# Antibody Fv mutations against a CASTOR ACT domain-containing protein

Target: MIKKKYLKNGKVYVWKETFAIIKAKKPYLKAFANIIDKNETTVIIEQSKYNEKNAIEIEKNWKILTFDMVLPFEVVGFLAKVSKVLADEKIPIFAISAYSTDHILVKEKDLIRAEQKLKELGCTIEDKGSD

Starting Fv, numbered sequentially along each chain: VH: QVQLQESGPGLVAPSQSLSITCTVSGFSRTSYYVNWVRQPPGKGLEWLGMISTYGLTAYNSALKSRLSISKDNSKSQVFLKMNSLHTDDTARYYCAREENLGMEYWGQGTTVTVSS VL: DIVLTQSPASLSASVGETVTITCRASGNIGISLAWYQQKQGKSPQLLVYYDGNLADGVPSRFSGSGSGTQYSLKINSLQPDDFGSYYCQHLDYPTTFGGGTKLEIK

In silico complex, binder last:
């Protein structure tokens, strides 16, 4: 179980863009993420930039929260704690773990509640972008 | 340091609309909610609504039908519009910015009097 | 919407005394409660947030406690600068404020 003190200095950024999650025919070179496995290609891309001809299925109106936190030892419990807090609030998520960072996607309508629960855990939430 | 300043009309007639501007200065990378809070003379604080960094809004349910909050990021401004004014809408109107703790930054407020 | 009921509505106390102001929520709001101080003619200032944490620069003689539906703000060793009005706020949106408590120094 992650202690509150580790979350108190946790930095979370929210990307200013709204994203789509796409079951796609082909990956996009400039997408946020491409997940290519034996069964399908999943693309996470800015909602304004997807191509309908490449999209098999589309889930719109996602916001990305990136967890860029240095944890001393127990990285494994962090994502579980955050996911449980959001699940207790009935907030559906799409989660991606990258080499150095974790990303959680929530629907735009759920963003305020998600941010509030992360602040309650002690996280600092920042904008990812130049606005 | 983040600073907020409200600008409003002062005096408005009943049944007309109120428009107040909150101008935000200072740099912060923190995600925020800009809240509108009013205080009638000699009374307590009443939350009106808010707008997030991303344009998402929430409103006081009793006032929701009369309120609209919007923003212009290029001018660092947040706007409150309230329709169908009554004399009991007379109050000091504040904008207040929540970042991570609560409403950490407050403007000085602007007084709006609703009178014929 | 959550209704916050503060008590007492007003309170007089002497410098050096300890006072407690209470806030009761109409539904469970967990640790999501803040306290503000408003001196006459001034904007409110944040004192306490989530789970009784003090905002930066707030003296340690202030303490917030409570969870669920019952909350208290305690001021130890009351100073002349502490007079004014105090408001609780639940931190989830849509948010609300309590009715306020006016603290007067004898």
């Amino acid at each position: 179980m992650i202690k509150k003190k580790y979350l108190k200095n946790g930095k979370v950024y929210v990307w200013k863009e709204t994203f789509a999650i796409i079951k796609a025919k082909k990956p996009y070179l400039k997408a946020f993420a491409n997940i290519i496995d034996k069964n399908e290609t999943t693309v996470i891309i800015e909602q304004s930039k997807y191509n309908e001809k490449n999209a098999i299925e589309i889930e719109k109106n996602w916001k990305i929260l990136t967890f860029d936190m240095v944890l001393p030892f127990e990285v494994v419990g962090f994502l579980a704690k955050v996911s449980k807090v959001l699940a207790d609030e009935k907030i559906p998520i799409f989660a991606i773990s990258a080499y150095s960072t974790d990303h959680i996607l929530v629907k735009e309508k759920d963003l305020i509640r998600a941010e509030q629960k992360l602040k309650e855990l002690g996280c600092t939430i920042e904008d990812k972008g130049s606005d | 340091q983040v600073q907020l300043q409200e600008s409003g009309p002062g005096l408005v007639a009943p049944s007309q609309s109120l428009s107040i501007t909150c101008t935000v200065s200072g740099f912060s990378r923190t995600s925020y909610y800009v809240n509108w809070v009013r205080q009638p003379p000699g009374k307590g604080l009443e939350w009106l609504g808010m707008i997030s960094t991303y344009g998402l809004t929430a409103y006081n349910s009793a006032l929701k039908s009369r309120l609209s909050i919007s923003k212009d990021n290029s001018k660092s401004q947040v706007f409150l519009k309230m329709n169908s004014l009554h004399t009991d809408d007379t109050a000091r109107y504040y904008c207040a910015r929540e970042e991570n703790l609560g409403m950490e930054y407050w403007g000085q407020g602007t007084t709006v009097t609703v009178s014929s | 919407d959550i209704v916050l009921t503060q008590s007492p509505a007003s309170l007089s106390a002497s410098v050096g005394e300890t006072v407690t102001i209470t806030c009761r929520a109409s539904g469970n709001i967990g640790i999501s409660l803040a306290w503000y101080q408003q001196k006459q003619g001034k904007s409110p200032q944040l004192l306490v947030y989530y789970d009784g944490n003090l905002a930066d620069g707030v003296p340690s003689r202030f303490s917030g406690s409570g969870s669920g539906t019952q909350y208290s703000l305690k001021i130890n060793s009351l100073q002349p600068d502490d007079f004014g009005s105090y408001y609780c706020q639940h931190l989830d949106y849509p948010t609300t404020f309590g009715g306020g408590t006016k603290l007067e120094i004898k």

All structures and binding changes here are computed predictions, not laboratory measurements.

## VH Y33W

Is Y33W, in CDR-H1, predicted to be bad news for binding?

Result: Yes, it is. Tyr33 rests against target Ile112 and hydrogen-bonds to Glu115, both in one helix. The bulkier tryptophan leaves the Fv without a reliable placement, so the starting design remains the reference.

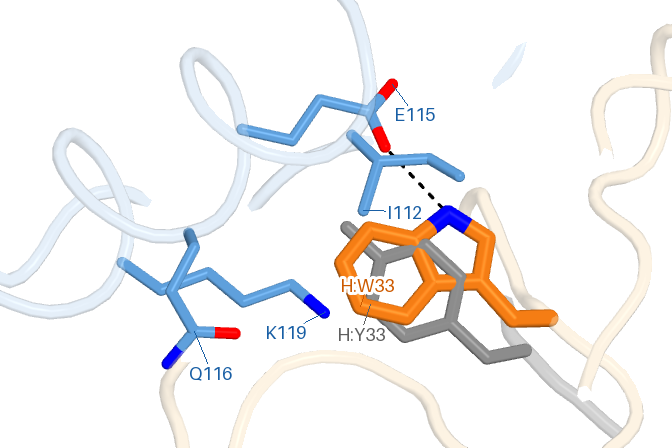
VH Y33W near target Ile112 and Glu115, with the old side chain gray, the new one orange and target residues blue. Each close-up shows one of several predicted models, with close polar atoms joined by dashes; the text follows the consensus of the predictions, so the two can differ.

## VH T53S

Would T53S, in CDR-H2, compromise the modelled hold on the target?

Result: Unlikely; the hold would probably tighten. Thr53 only grazes target Asp127, whereas Ser53 hydrogen-bonds to it, perhaps because losing the methyl frees the hydroxyl to turn. VH Ser31 also gains hydrogen bonds to Asp127, although VH Tyr54 loses some contacts. This mutant becomes the reference.

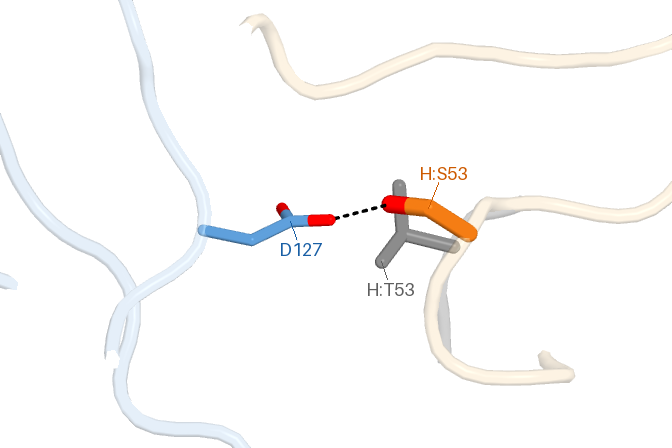
VH T53S beside target Asp127.

## VH T30I and S52T

Suppose T30I (CDR-H1) and S52T (CDR-H2) were present. Would the Fv be a poorer binder in the model?

Result: No, a better one. Residue 30 skims the target strand around Ile125 before and after. Ser52 has no lasting contact, while Thr52, with its extra methyl, meets target Ile112. That nonpolar contact may help, but neither mutation is tested alone. Both carry forward.

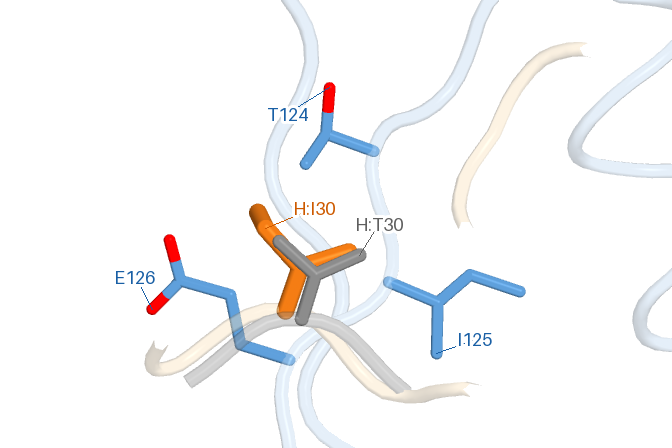
VH T30I beside target Thr124, Ile125 and Glu126.

## VL D51E and Y93N

Are D51E (CDR-L2) and Y93N (CDR-L3) likely to harm predicted binding?

Result: No, they are likely neutral. Residue 51 shifts from brushing target Lys4 to brushing Tyr6. Asn93 keeps the tyrosine's contact with target Ile112 and trades packing against Gln116 for a backbone hydrogen bond, suggesting the ring is dispensable. The reference stays.

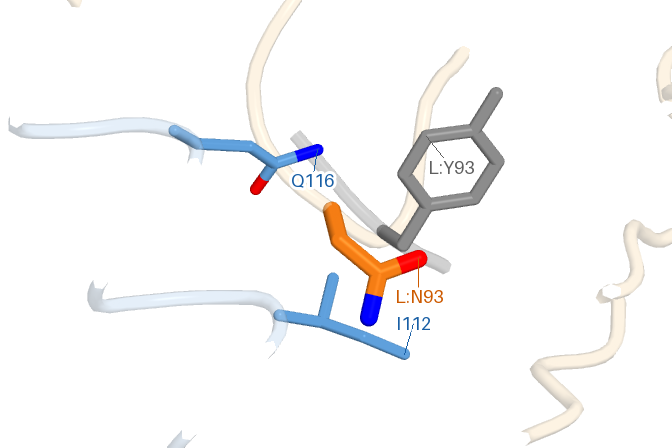
VL Y93N beside target Ile112 and Gln116.

## VH Y33W in the updated reference

Is Y33W bad news for predicted binding in this background?

Result: Yes, it is. Trp33 lies against target Ile112 and Glu115 but lacks the tyrosine's hydrogen bond to Glu115. VH Arg29 also loses its backbone bond to target Asp127, and VH Glu98 its salt bridge to Lys119. These polar losses may outweigh the gains, and the mutant is dropped.

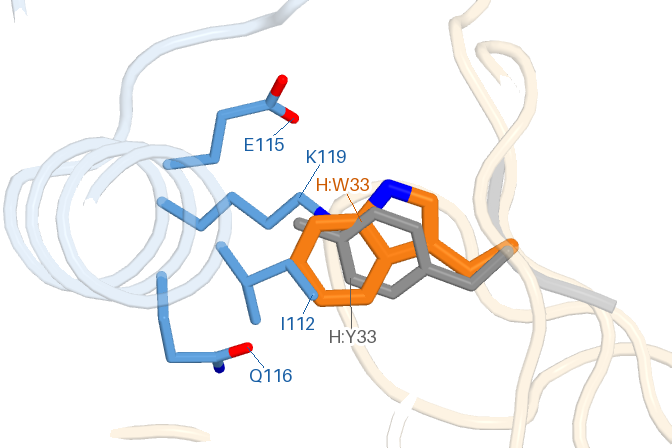
VH Y33W among target Ile112, Glu115, Gln116 and Lys119.

## VH Y33P

Would Y33P weaken the Fv's modelled grip?

Result: Yes, probably severely. Tyr33 bonds to target Glu115 and leans on Gln116; with proline, no dependable complex emerges. Proline cannot donate that hydrogen bond and may distort CDR-H1. The reference stands.

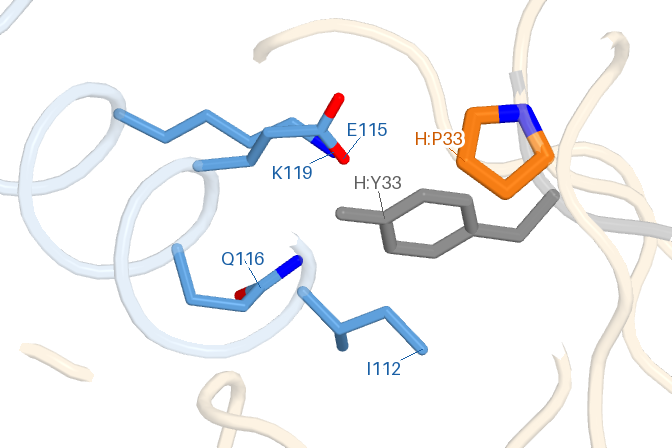
VH Y33P near target Glu115 and Gln116.

## VH M50W and L56R

Suppose CDR-H2 carried M50W and L56R. Would the Fv be a poorer binder in the model?

Result: Yes, a far poorer one. Met50 touches target Ile112, and Leu56 touches Glu108 and Leu111. The mutant's position is uncertain, so crowding by tryptophan or a charge beside this largely nonpolar patch are only possible causes. Neither is kept.

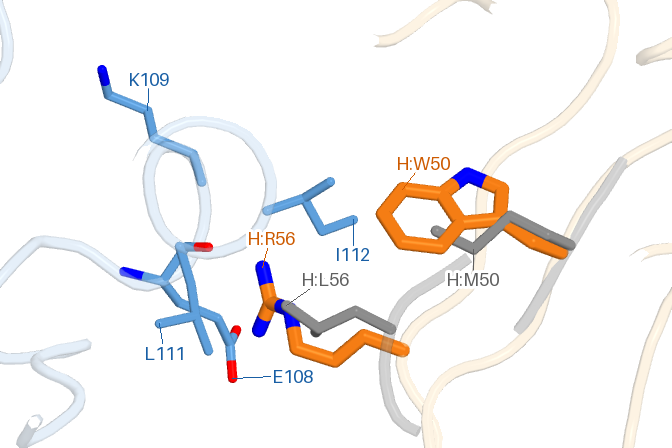
VH M50W and L56R, overlaid on the reference pose, near target Glu108, Leu111 and Ile112.

## VL D92S

Is D92S, in CDR-L3, likely to harm predicted binding?

Result: No, it is likely beneficial. Asp92 forms a salt bridge with target Lys117, while Ser92 makes no persistent contact, so the contacts do not explain the gain. In the starting design Asp92 sits near target Glu120, and removing its charge may ease repulsion. This mutant becomes the reference.

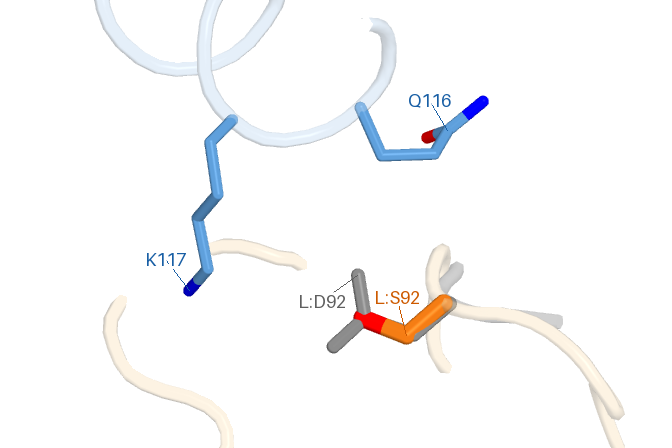
VL D92S near target Gln116 and Lys117.

## VH Y33R and L56F

Are Y33R and L56F bad news for predicted binding?

Result: Yes, they are. Arg33 forms a salt bridge with target Glu115 and bonds to the Ile112 backbone, but loses the tyrosine's packing and approaches the positive Lys119. Phe56 adds target Ile112 to the leucine's contacts. Repulsion may contribute, though the mutations are not separated. Both are discarded.

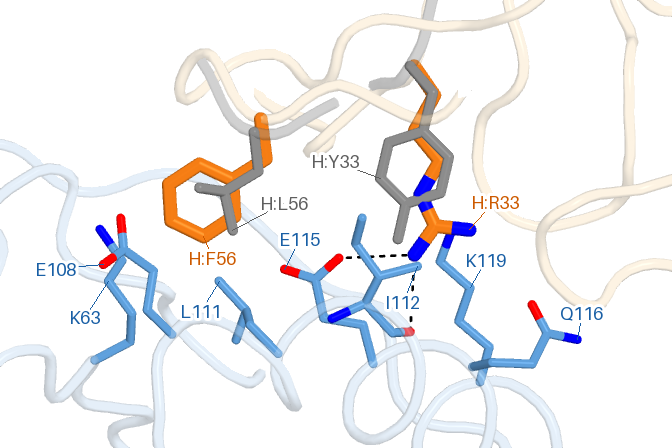
VH Y33R and L56F near target Leu111, Ile112, Glu115 and Lys119.

## VH Y33T and T52F

Would Y33T with T52F compromise the modelled hold?

Result: Yes, probably by a large margin. Thr33 seems too short to reach target Ile112 and Glu115 as tyrosine does, while Phe52 simply retains the threonine's contact with Ile112. VH Arg29 also loses its salt bridge to target Glu126. The reference is unchanged.

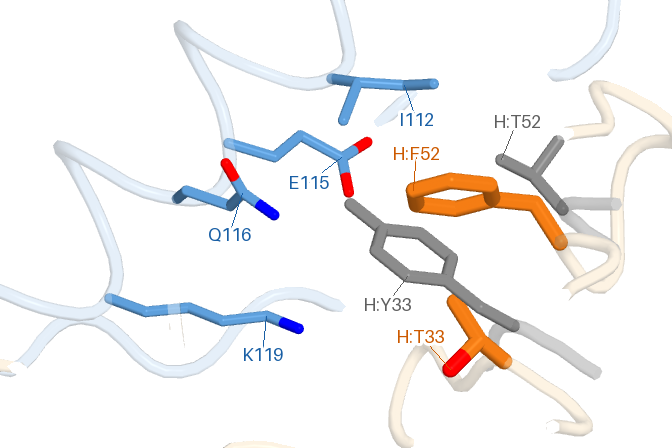
VH Y33T and T52F near target Ile112 and Glu115.

## VH S31L and M50Y

Suppose S31L (CDR-H1) and M50Y were present. Would predicted binding be poorer?

Result: Yes, far poorer. Ser31 pairs backbone to backbone with target Ile125 and hydrogen-bonds to Asp127, while Met50 contacts Ile112. The mutant finds no convincing binding position. Either larger side chain could crowd its site, and leucine also lacks the hydroxyl. Neither carries forward.

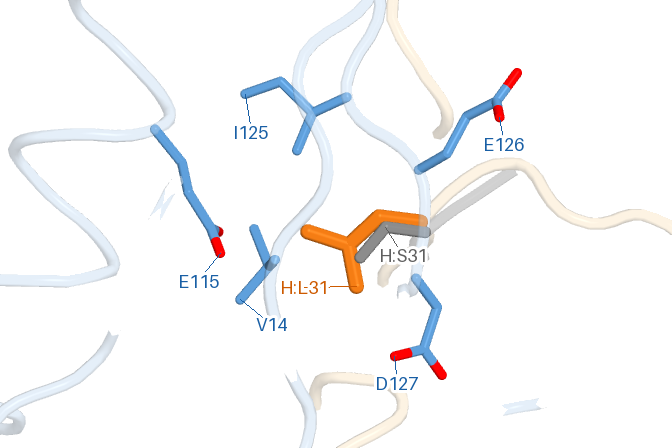
VH S31L near target Ile125, Glu126 and Asp127.

## VH Y33W and VL Y93P

Is Y33W combined with Y93P likely to harm predicted binding?

Result: No, the pair is likely beneficial. Trp33 now preserves both the packing against target Ile112 and the hydrogen bond to Glu115. Pro93 keeps Ile112 but gives up Gln116. CDR-H3 also gains contacts: Asn100 with target Leu7, and Leu101 and Glu104 with Lys3, the latter a salt bridge.

Y33W alone fares worse in earlier backgrounds, so the compact proline may make room for it, though neither mutation is isolated here. This mutant becomes the reference.

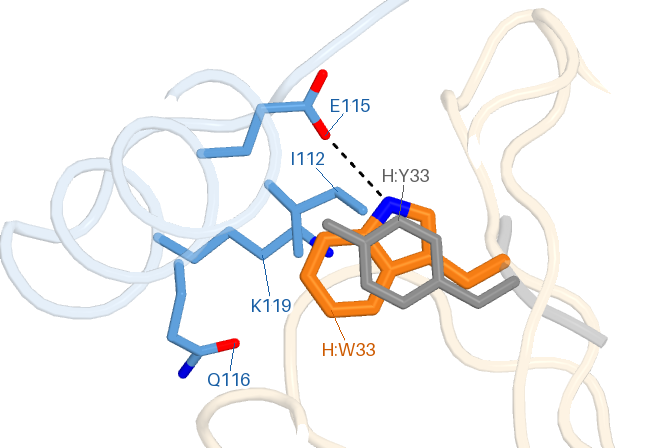
VH Y33W beside target Ile112 and Glu115.

## VH N100D and VL D56L

Are N100D (CDR-H3) and D56L (CDR-L2) bad news for predicted binding?

Result: Yes, very bad news. Asn100 touches target Leu7 and Thr124 and bonds to the Ile125 backbone, while VL Asp56 only skims the target's N-terminus. The mutant cannot be placed reliably. Replacing an amide donor with a charge is a plausible cause, but is not tested alone. The reference stays.

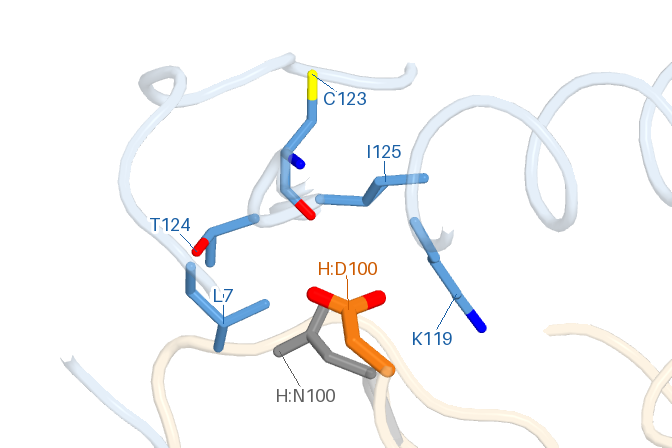
VH N100D, overlaid on the reference pose, near target Leu7, Thr124 and Ile125.

## VH S31I and E99D

Would S31I with E99D (CDR-H3) loosen the modelled hold?

Result: Yes, probably greatly. Ile31 keeps the backbone pairing with target Ile125, but its side chain cannot hydrogen-bond to Asp127, and VH Ser53 loses its bond there too. The shorter Asp99 keeps a backbone bond to target Lys119 but loses the salt bridge to Lys3. Either loss could matter, and both mutations are dropped.

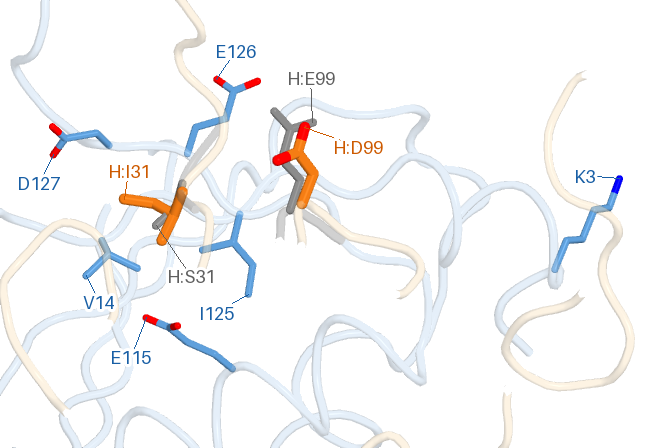
VH S31I and E99D near target Lys3, Ile125 and Asp127.

## VH L101F and VL I31L

Suppose L101F (CDR-H3) and I31L (CDR-L1) were present. Would the Fv be a poorer binder in the model?

Result: Yes, a much poorer one. Phe101 meets target Lys119 and Glu120 instead of Lys3 and Leu7, and VL Leu31 loses the isoleucine's contact with Glu120. The Fv shifts, and VH Asn100 and Glu104 lose their bonds to target Ile125 and Lys3, suggesting that side-chain shape matters here. The reference stands.

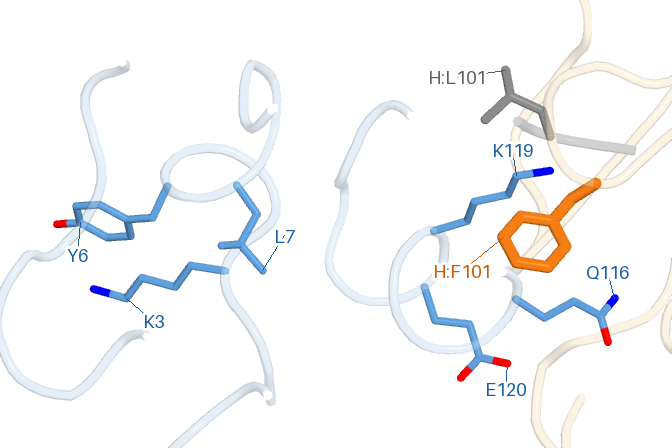
VH L101F among target Lys3, Leu7, Lys119 and Glu120.

## VH Y54D and VL D56Y

Are Y54D (CDR-H2) and D56Y likely to harm predicted binding?

Result: Yes, likely severely. Tyr54 lies against target Val14, Lys16 and Leu111 and hydrogen-bonds to Glu115. Asp54 gains a salt bridge to target Lys63, but gives up that packing and puts like charge near Glu115, probably a poor trade. VL Tyr56 loses the aspartate's faint N-terminal contact. Neither is kept.

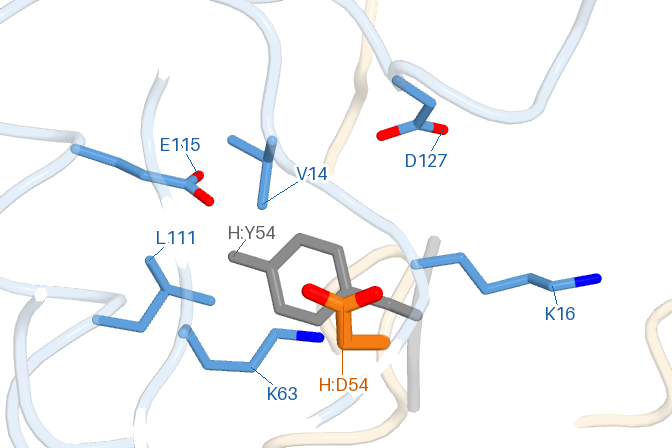
VH Y54D among target Val14, Lys16, Lys63, Leu111 and Glu115.

## VH L56V

Is L56V bad news for predicted binding?

Result: Yes, very bad news. Leu56 reaches target Glu108 and Leu111, whereas the shorter valine touches Glu108 and Ile112. VL Ile31 also loses target Glu120. Reaching Leu111 may matter, although these changes hardly explain so large a drop. The reference stays.

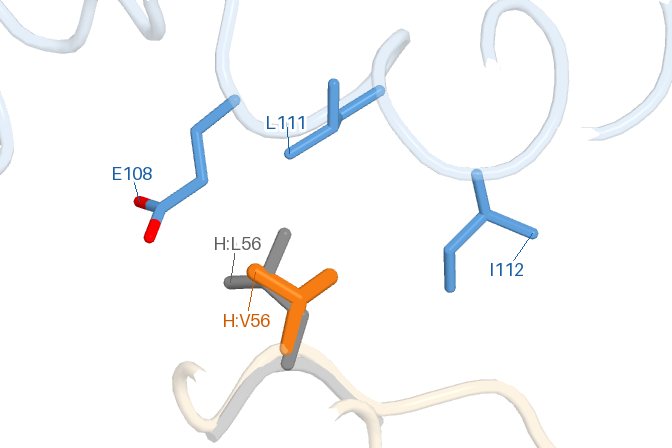
VH L56V beside target Glu108, Leu111 and Ile112.

## What the predictions favor

The best design combines VH T30I, Y33W, S52T and T53S with VL D92S and Y93P. Its interface is confidently modelled, and it is predicted to bind far better than the starting Fv.

Final sequence: VH: QVQLQESGPGLVAPSQSLSITCTVSGFSRISYWVNWVRQPPGKGLEWLGMITSYGLTAYNSALKSRLSISKDNSKSQVFLKMNSLHTDDTARYYCAREENLGMEYWGQGTTVTVSS VL: DIVLTQSPASLSASVGETVTITCRASGNIGISLAWYQQKQGKSPQLLVYYDGNLADGVPSRFSGSGSGTQYSLKINSLQPDDFGSYYCQHLSPPTTFGGGTKLEIK

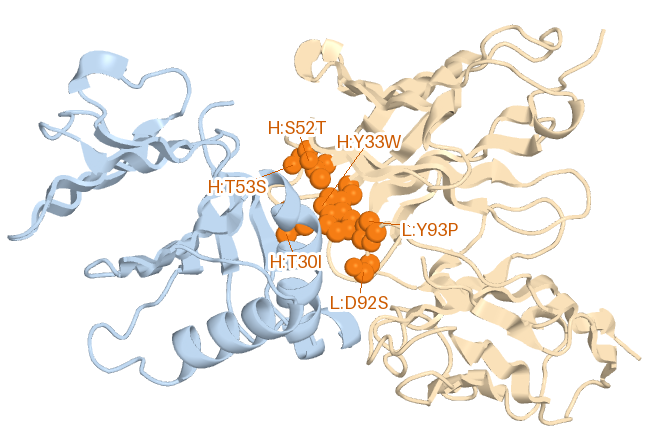
The final complex, with the target pale blue, the Fv pale orange and side chains changed from the start as orange spheres.

On the target helix, the predictions favor nonpolar cover for Ile112, supplied by VH Trp33, Met50 and Thr52 and VL Pro93. VH 33 suits an aromatic that can hydrogen-bond to target Glu115, with tryptophan favored only alongside VL Pro93. VH Tyr54 and Leu56 cover target Leu111, and VL Ile31, Ser32 and Tyr50 meet target Glu120, with a neutral serine preferred at VL 92.

Along the target's Thr124–Asp127 strand, the models favor backbone pairing through VH Arg29 and Ser31, small hydroxyl side chains at VH 31 and 53, and an amide at VH 100. Target Lys3 suits the long acidic side chains of VH Glu99 and Glu104, with VH Leu101 beside it.

The predictions disfavor proline at VH 33 and valine at VH 56. On the weaker evidence of paired mutations, they also argue against arginine or threonine at VH 33, added bulk at VH 31, 50 and 101, and aspartate at VH 54, 99 or 100.